Student: The target is a DUF3006 domain-containing protein from Eubacteriales: MIVVVDRFEGKFAVIEFPDRTTKDVPLDNLPSSLKPGDCLLFDDGKYSVAPEETEKRKAIIRDMMKSMWSDK

The starting design is a nanobody: QVQLQESGGGLVQAGESLRLSCAASGGVSSNYLMGWFRQAPGKEREFVASIYSLWDLTYAMDFVKGRFTISRDNSKNTLYLQMNSLKPEDTAVYYCAAKYINVIYLQPSPPAYWGQGTQVTVSS

Predicted complex (target, then binder):
């Protein structure tokens, strides 16, 4: 599944899951050089970088910043 | 429950500046799209600018580009609109809005939340 880095707190990253819940994940369990907004693949208890998923979502939101206010 | 409170409106002369603030409460986070709208008397409400602070994305309409700057202070959970070089045609009630974006699915989200508005009046 795809998850997203929300922020960093000490030795942990706060990870947001598809259901809007968050989990504090130790940095030792994460890829290096993460920043807020990075997408990760979470599979079989492991996190890996997903830069294509990050850029895809960024581009979609950029294109819709005027139109996303509609309720469709 | 998300609540939005605008402030900083008032009466100014053409060419002057104002900074509008919108205090957000009730669980607004960096994955909310936030924006400013305005409505002049007898006109439809129109989009002005928006910001998505998770990725530092901003967008502003051409009629305000170069004059208005949208920004957000996540530590204060406050949205700003810096309005420079104001013109009489900028006279309107300005509304803050916030809309949740599910970054992972990009699925339809709940309706936007709106503030009550703040009056900006620009005299010539």
């Amino acid at each position: 599944m795809i998850v997203v880095v929300d922020r960093f707190e000490g030795k942990f990253a706060v990870i947001e899951f598809p259901d809007r819940t968050t989990k504090d994940v130790p940095l030792d369990n994460l890829p290096s050089s993460l920043k807020p907004g990075d997408c990760l693949l979470f599979d079989d208890g492991k996190y890996s970088v997903a830069p294509e998923e990050t850029e895809k979502r960024k581009a979609i939101i950029r294109d819709m910043m005027k139109s996303m206010w509609s309720d469709k | 429950q998300v609540q939005l409170q605008e402030s900083g409106g008032g009466l100014v002369q053409a060419g002057e500046s104002l900074r509008l603030s919108c205090a957000a409460s009730g669980g607004v986070s960096s994955n909310y799209l936030m924006g400013w709208f305005r409505q002049a008397p007898g006109k439809e409400r129109e989009f002005v600018a928006s910001i998505y602070s998770l990725w530092d994305l901003t967008y502003a309409m051409d009629f305000v580009k170069g004059r208005f700057t949208i920004s957000r202070d996540n530590s204060k959970n406050t949205l700003y609109l810096q309005m420079n070089s104001l013109k009489p045609e900028d006279t309107a009630v300005y509304y803050c809005a916030a809309k949740y974006i599910n970054v992972i699915y990009l699925q339809p989200s709940p309706p936007a939340y709106w503030g009550q508005g703040t009056q900006v009046t620009v005299s010539s």

How does it sit on the target?

Tutor: The structures and all effects on binding here are computed, based on how a model scores the predicted interface, rather than measured. Numbering runs sequentially along each chain, without an antibody scheme.

The binder covers a helical stretch of the target bearing I61, M65, M68 and W69, with binder L33, F37, F47 and A97 gathered around W69. CDR2 also reaches target G37, while binder I104 in CDR3 rests against the target's strands.

Student: What does the first trial, W55Y in the binder's CDR2, do?

Tutor: It scores above the start and becomes the working design. Tyrosine keeps the hydrogen bond to the backbone of target G37 and the packing against G37, K58 and I61, giving up only R57. The smaller ring may fit more comfortably, though the contacts show no clear reason for the gain.

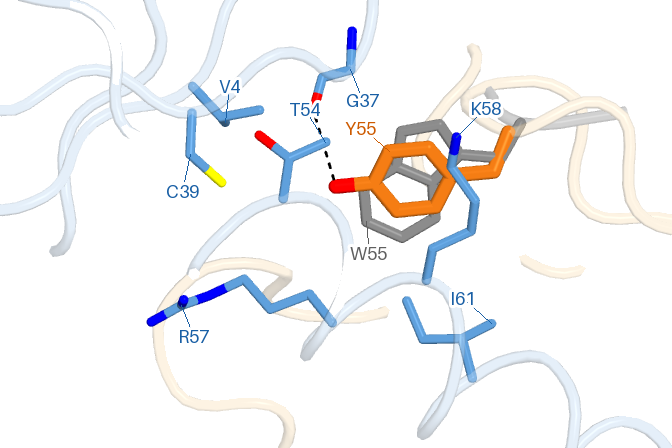
W55Y is shown near target G37, R57, K58 and I61, with the old side chain gray, the new one orange and target residues blue. In every panel, a dashed line is a polar contact in that particular model; the text follows the consensus of the predictions, so the two can differ.

Student: What about S50R, L54Y and Y55P in CDR2, with L106I in CDR3?

Tutor: Predicted affinity is far lower, and the variant cannot be placed reliably on the target. The original residues touch target G37, I61, M65 and W69, among others. Proline might distort the loop, or arginine might crowd W69, but no single substitution can be blamed.

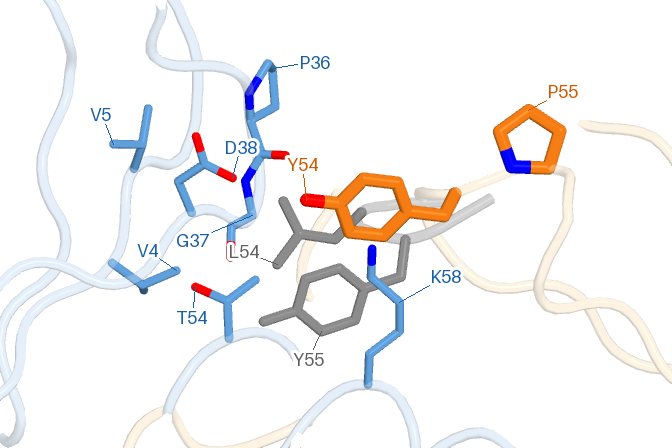
L54Y and Y55P are overlaid on the earlier design's pose near target P36, G37 and K58.

Student: And L54F together with I101S in CDR3?

Tutor: The pair underperforms the working design in silico. Binder F54 trades target P36 for V4 and D6 while keeping G37. Binder I101 lies against target I61 and M68, whereas serine only grazes M68. Losing that hydrophobic cover is a plausible cost, although several other contacts shift too.

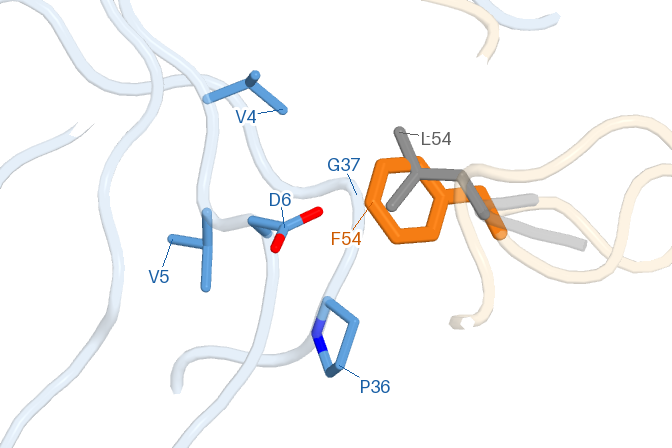
L54F is shown beside target V4, D6, P36 and G37.

Student: How does Y105F in CDR3 fare?

Tutor: It scores about level, so the working design keeps tyrosine. Either ring rests on target P18, suggesting that the hydroxyl adds little here.

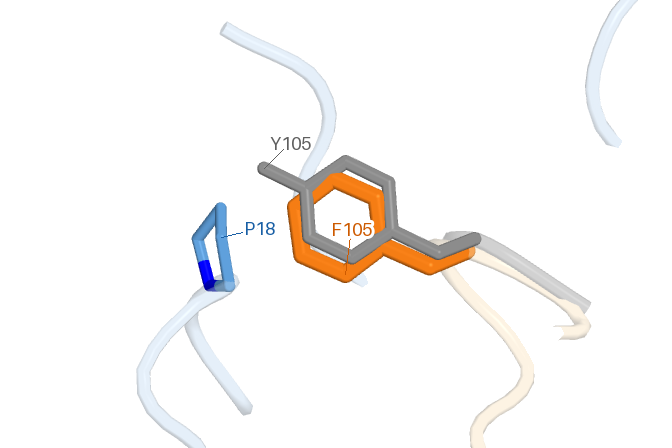
Y105F is shown next to target P18.

Student: What happens with Y52N in CDR2?

Tutor: It is inferior by the score. Tyrosine spans target I61 and M65, while asparagine reaches only M65. A short polar side chain probably covers this greasy helix face less well.

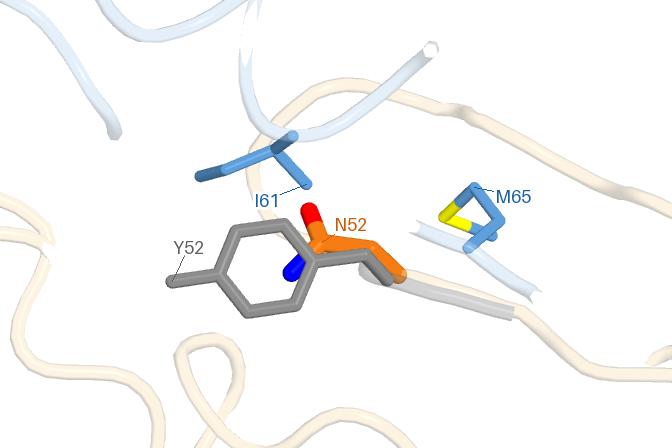
Y52N is shown with target I61 and M65.

Student: Suppose a trial combines N31R in CDR1 with K99R, Y105R and A112E in CDR3?

Tutor: Predicted affinity is higher, and all four enter the working design. Binder N31 offers a hydrogen bond to target E16, whereas R31 makes salt bridges with both D6 and E16. Binder R105 replaces ring packing on target P18 with a hydrogen bond to its backbone.

There are losses as well: binder position 99 gives up its salt bridge to target D71 and its packing on M68 and W69, and position 112 leaves W69. Pairing with the acidic patch is an attractive explanation, but this trial cannot divide the credit.

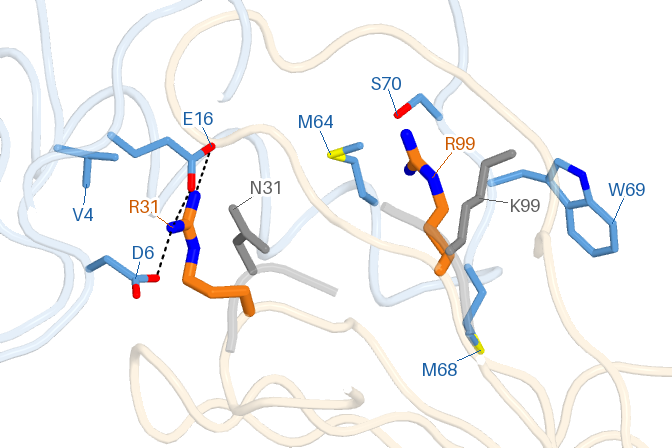
K99R and N31R are shown with target D6, E16, M64, M68 and W69.

Student: What comes of L54V and L57R, both in CDR2?

Tutor: This variant scores below the working design. Valine hardly reaches target P36 and G37, where leucine sits snugly. Binder R57 keeps target M65 and gains a hydrogen bond to the backbone of K58, but brings its positive charge near target R62. Lost packing, repulsion or both could be responsible.

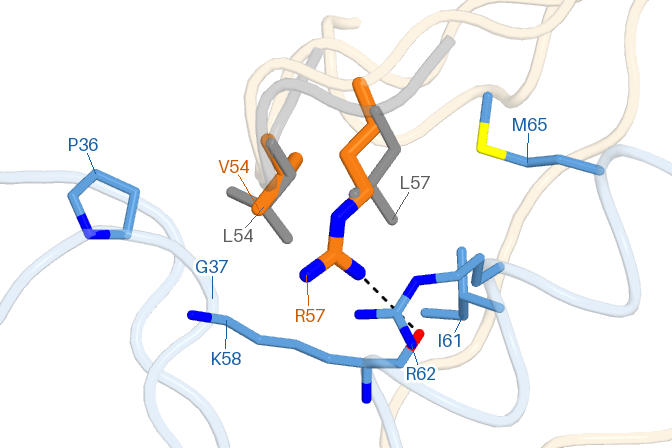
L57R and L54V are shown near target P36, G37, K58, R62 and M65.

Student: And Y55T on its own?

Tutor: It underperforms by a wide margin in silico. Threonine merely brushes target K58, losing the hydrogen bond to G37 and the packing on G37 and I61. Tryptophan and tyrosine both supply those contacts, so the position appears to need a ring's reach along with a hydrogen bond donor.

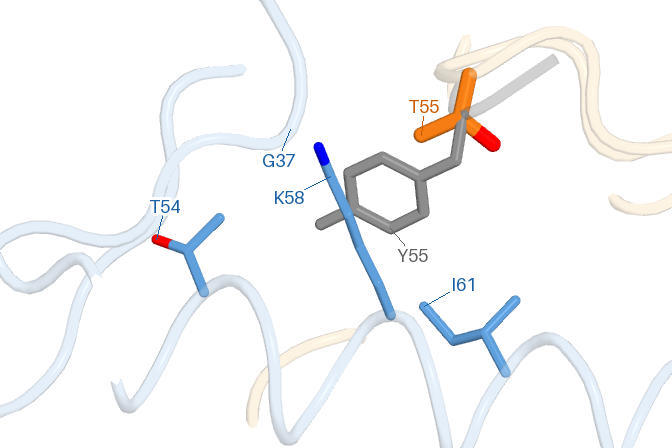
Y55T is shown with target G37, K58 and I61.

Student: What does L106Y do in CDR3?

Tutor: Predicted affinity is lower. Leucine lies against target R57, I60 and I61, and tyrosine exchanges I61 for M64. Binder N102 also loses its hydrogen bond to the backbone of target P18, so the larger ring may be nudging the loop out of place.

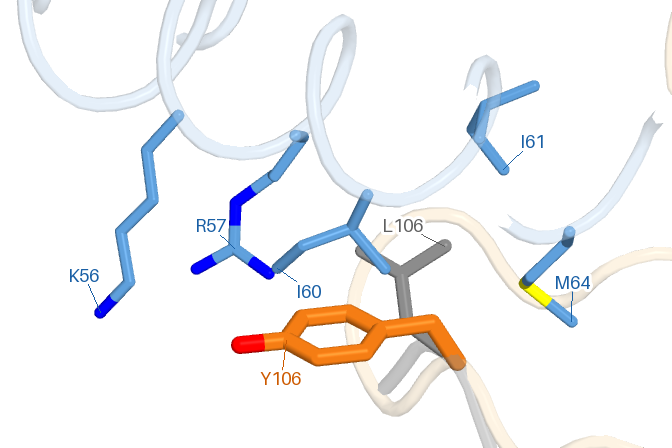
L106Y is shown beside target R57, I60, I61 and M64.

Student: How about T58D in CDR2?

Tutor: The score is essentially unchanged, and threonine stays. Both residues only skim target M65, which probably explains why the added charge matters little.

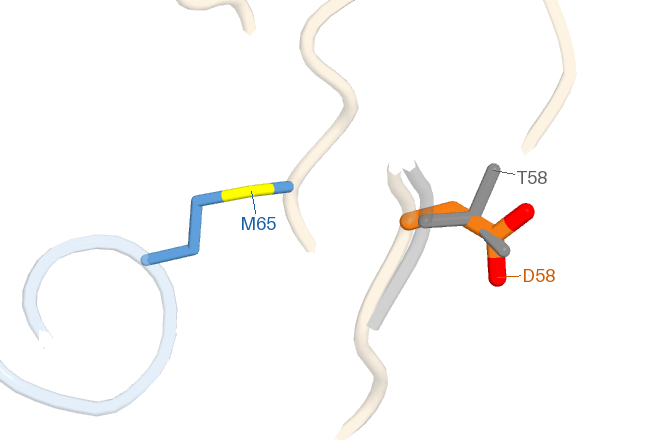
T58D is shown near target M65.

Student: And I51T in the same loop?

Tutor: It ties with the working design in silico, more or less, and is not carried forward. Neither isoleucine nor threonine has more than a glancing contact with target M65.

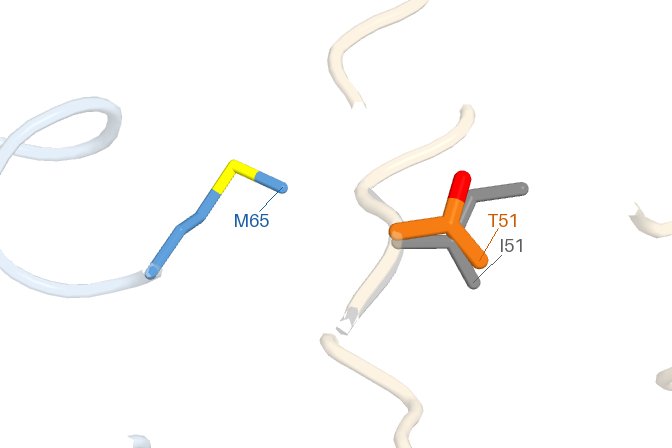
I51T is shown with target M65.

Student: What is the result of I104L in CDR3?

Tutor: It is superior by the score and joins the working design. Leucine touches the same target residues, I2, V3, V4, F17 and P18, while this position's backbone hydrogen bond to target R57 disappears. Elsewhere, binder L57 regains contact with target I61. Leucine branches farther from the backbone and may suit this surface better, but the contacts alone do not settle it.

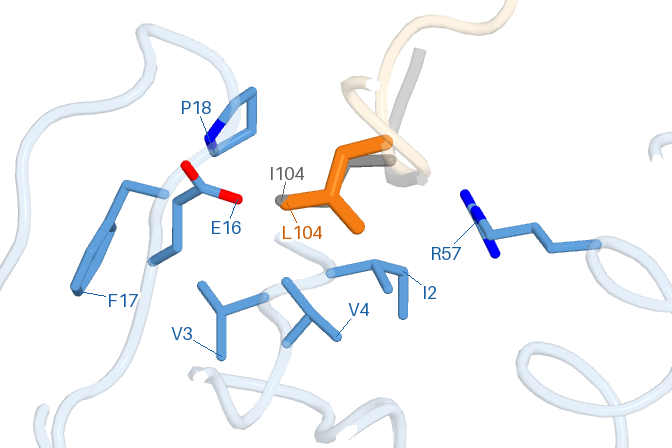
I104L is shown among target I2, V3, V4, F17, P18 and R57.

Student: What if the binder takes R31E?

Tutor: That scores below the working design. The salt bridges to target D6 and E16 give way to a negative charge beside two acidic residues, so repulsion is a likely contributor.

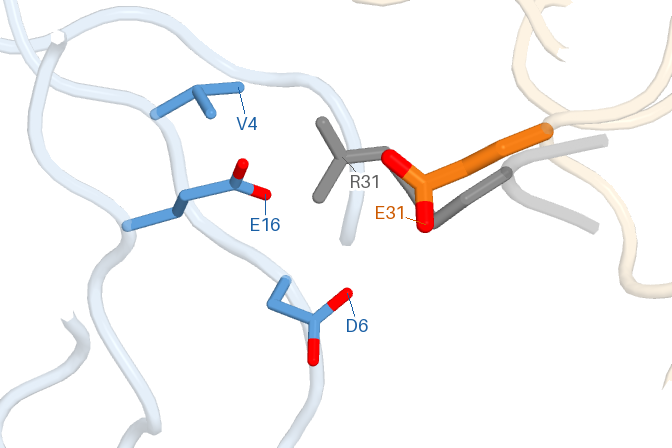
R31E is shown facing target D6 and E16.

Student: How do L33G in CDR1 and I51P in CDR2 perform together?

Tutor: They are far inferior by the score. Binder L33 presses against target M65 and W69, while glycine scarcely meets W69. Position 51 remains peripheral, but its neighbor S50 loses a hydrogen bond to the backbone of target M65. Glycine may leave a cavity, and proline may strain a backbone that tolerates threonine. The two effects cannot be separated here.

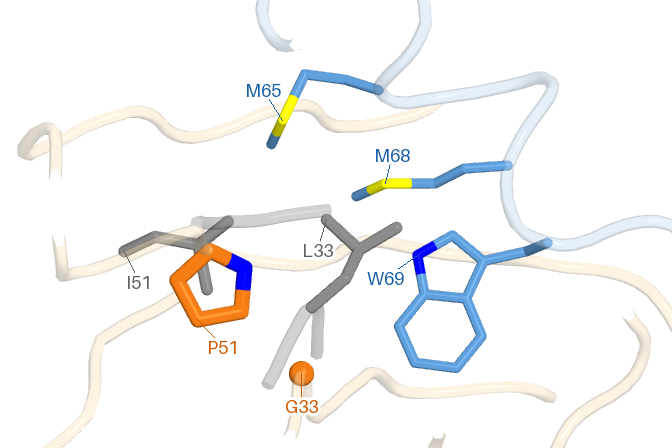
L33G and I51P are shown with target M65, M68 and W69.

Student: What about R31G?

Tutor: Predicted affinity is lower than for the working design. Glycine makes no lasting contact with the target, so both salt bridges vanish without any repelling charge being added. Together with R31E, this suggests that arginine actively contributes at target D6 and E16.

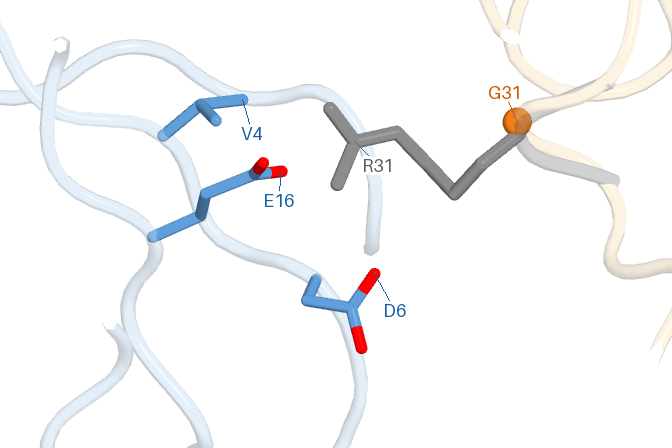
R31G is shown near target D6 and E16.

Student: And a trial of Y52W and L54F in CDR2, with V103P and P110V in CDR3?

Tutor: It scores far below the working design. Binder W52 still covers target I61 and M65, and F54 swaps target P36 for V4. Binder P103 keeps the backbone hydrogen bond to target R57 but loses valine's packing on V4, while position 110 stays marginal. Binder S50 and N102 also lose their hydrogen bonds to the target's backbone. Adding one proline and removing another could reshape CDR3, though the cause is not isolated.

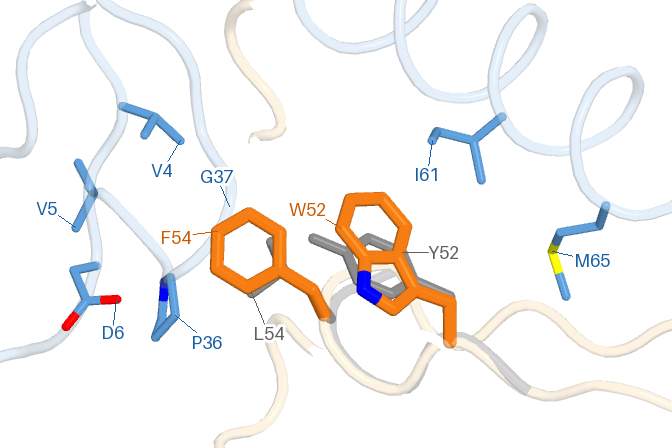
L54F and Y52W are shown with target V4, P36, G37, I61 and M65.

Student: What does S50T with L54F give?

Tutor: This pair outperforms the working design in silico, and both substitutions are kept. Binder S50 hydrogen bonds to the backbone of target M65, whereas T50 bonds to W69 and nestles against both residues. Binder F54 retains leucine's contacts with target P36 and G37 and adds V4 and D6. Broader packing may explain the gain, but neither substitution is tested alone. L54F also appears in two lower-scoring combinations, so a poor group result need not rule out each member.

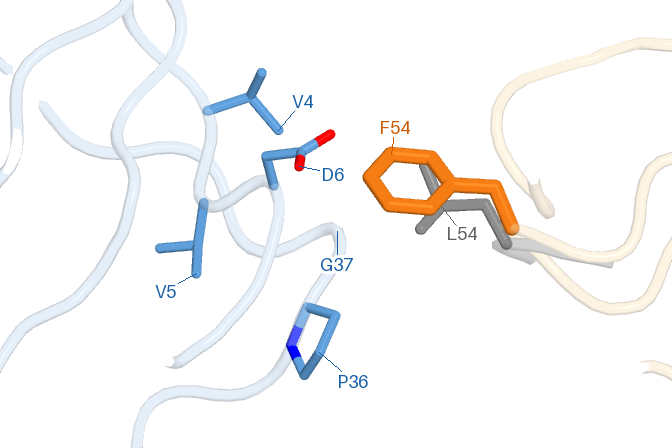
L54F is shown against target V4, D6, P36 and G37.

Student: Which design is best overall?

Tutor: The one carrying N31R, S50T, L54F, W55Y, K99R, I104L, Y105R and A112E. It scores far above the start, and its interface is predicted with confidence.

Its sequence is: QVQLQESGGGLVQAGESLRLSCAASGGVSSRYLMGWFRQAPGKEREFVATIYSFYDLTYAMDFVKGRFTISRDNSKNTLYLQMNSLKPEDTAVYYCAARYINVLRLQPSPPEYWGQGTQVTVSS

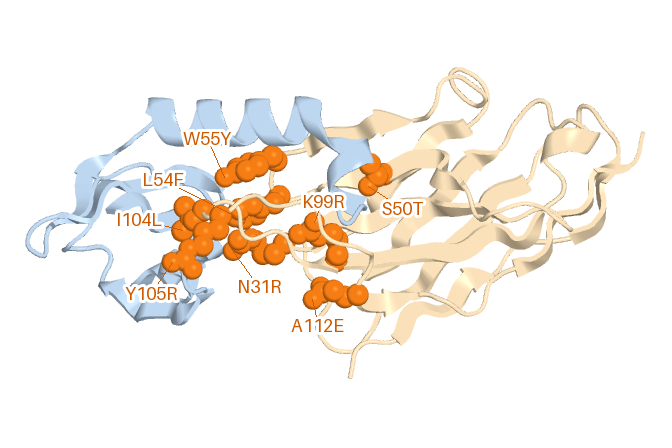
The whole final complex is shown with the target pale blue, the binder pale orange and side chains that differ from the start as orange spheres.

Student: So what does this target want from a binder?

Tutor: The predictions favor hydrophobic cover along the target's helical face from I60 to W69. Binder L33, F37, F47 and T50 surround W69, while Y52, L57, I101 and L106 cover the neighboring nonpolar residues.

The clearest evidence comes from single substitutions in the binder. They favor arginine at 31 opposite target D6 and E16, a ring at 52, tyrosine at 55 to reach the backbone of target G37, leucine at 104 against the strands, and leucine over tyrosine at 106. Binder T50 and F54 are supported only as a pair, and R99, R105 and E112 only within their group. Positions 51 and 58 tolerate the polar replacements tried.

The predictions argue against an acidic residue or glycine at binder position 31 and short polar side chains at 52 or 55. Less certainly, since these come in combinations, they discourage shrinking 33, 54 or 101, putting a positive charge beside target R62, and introducing proline into the binding loops.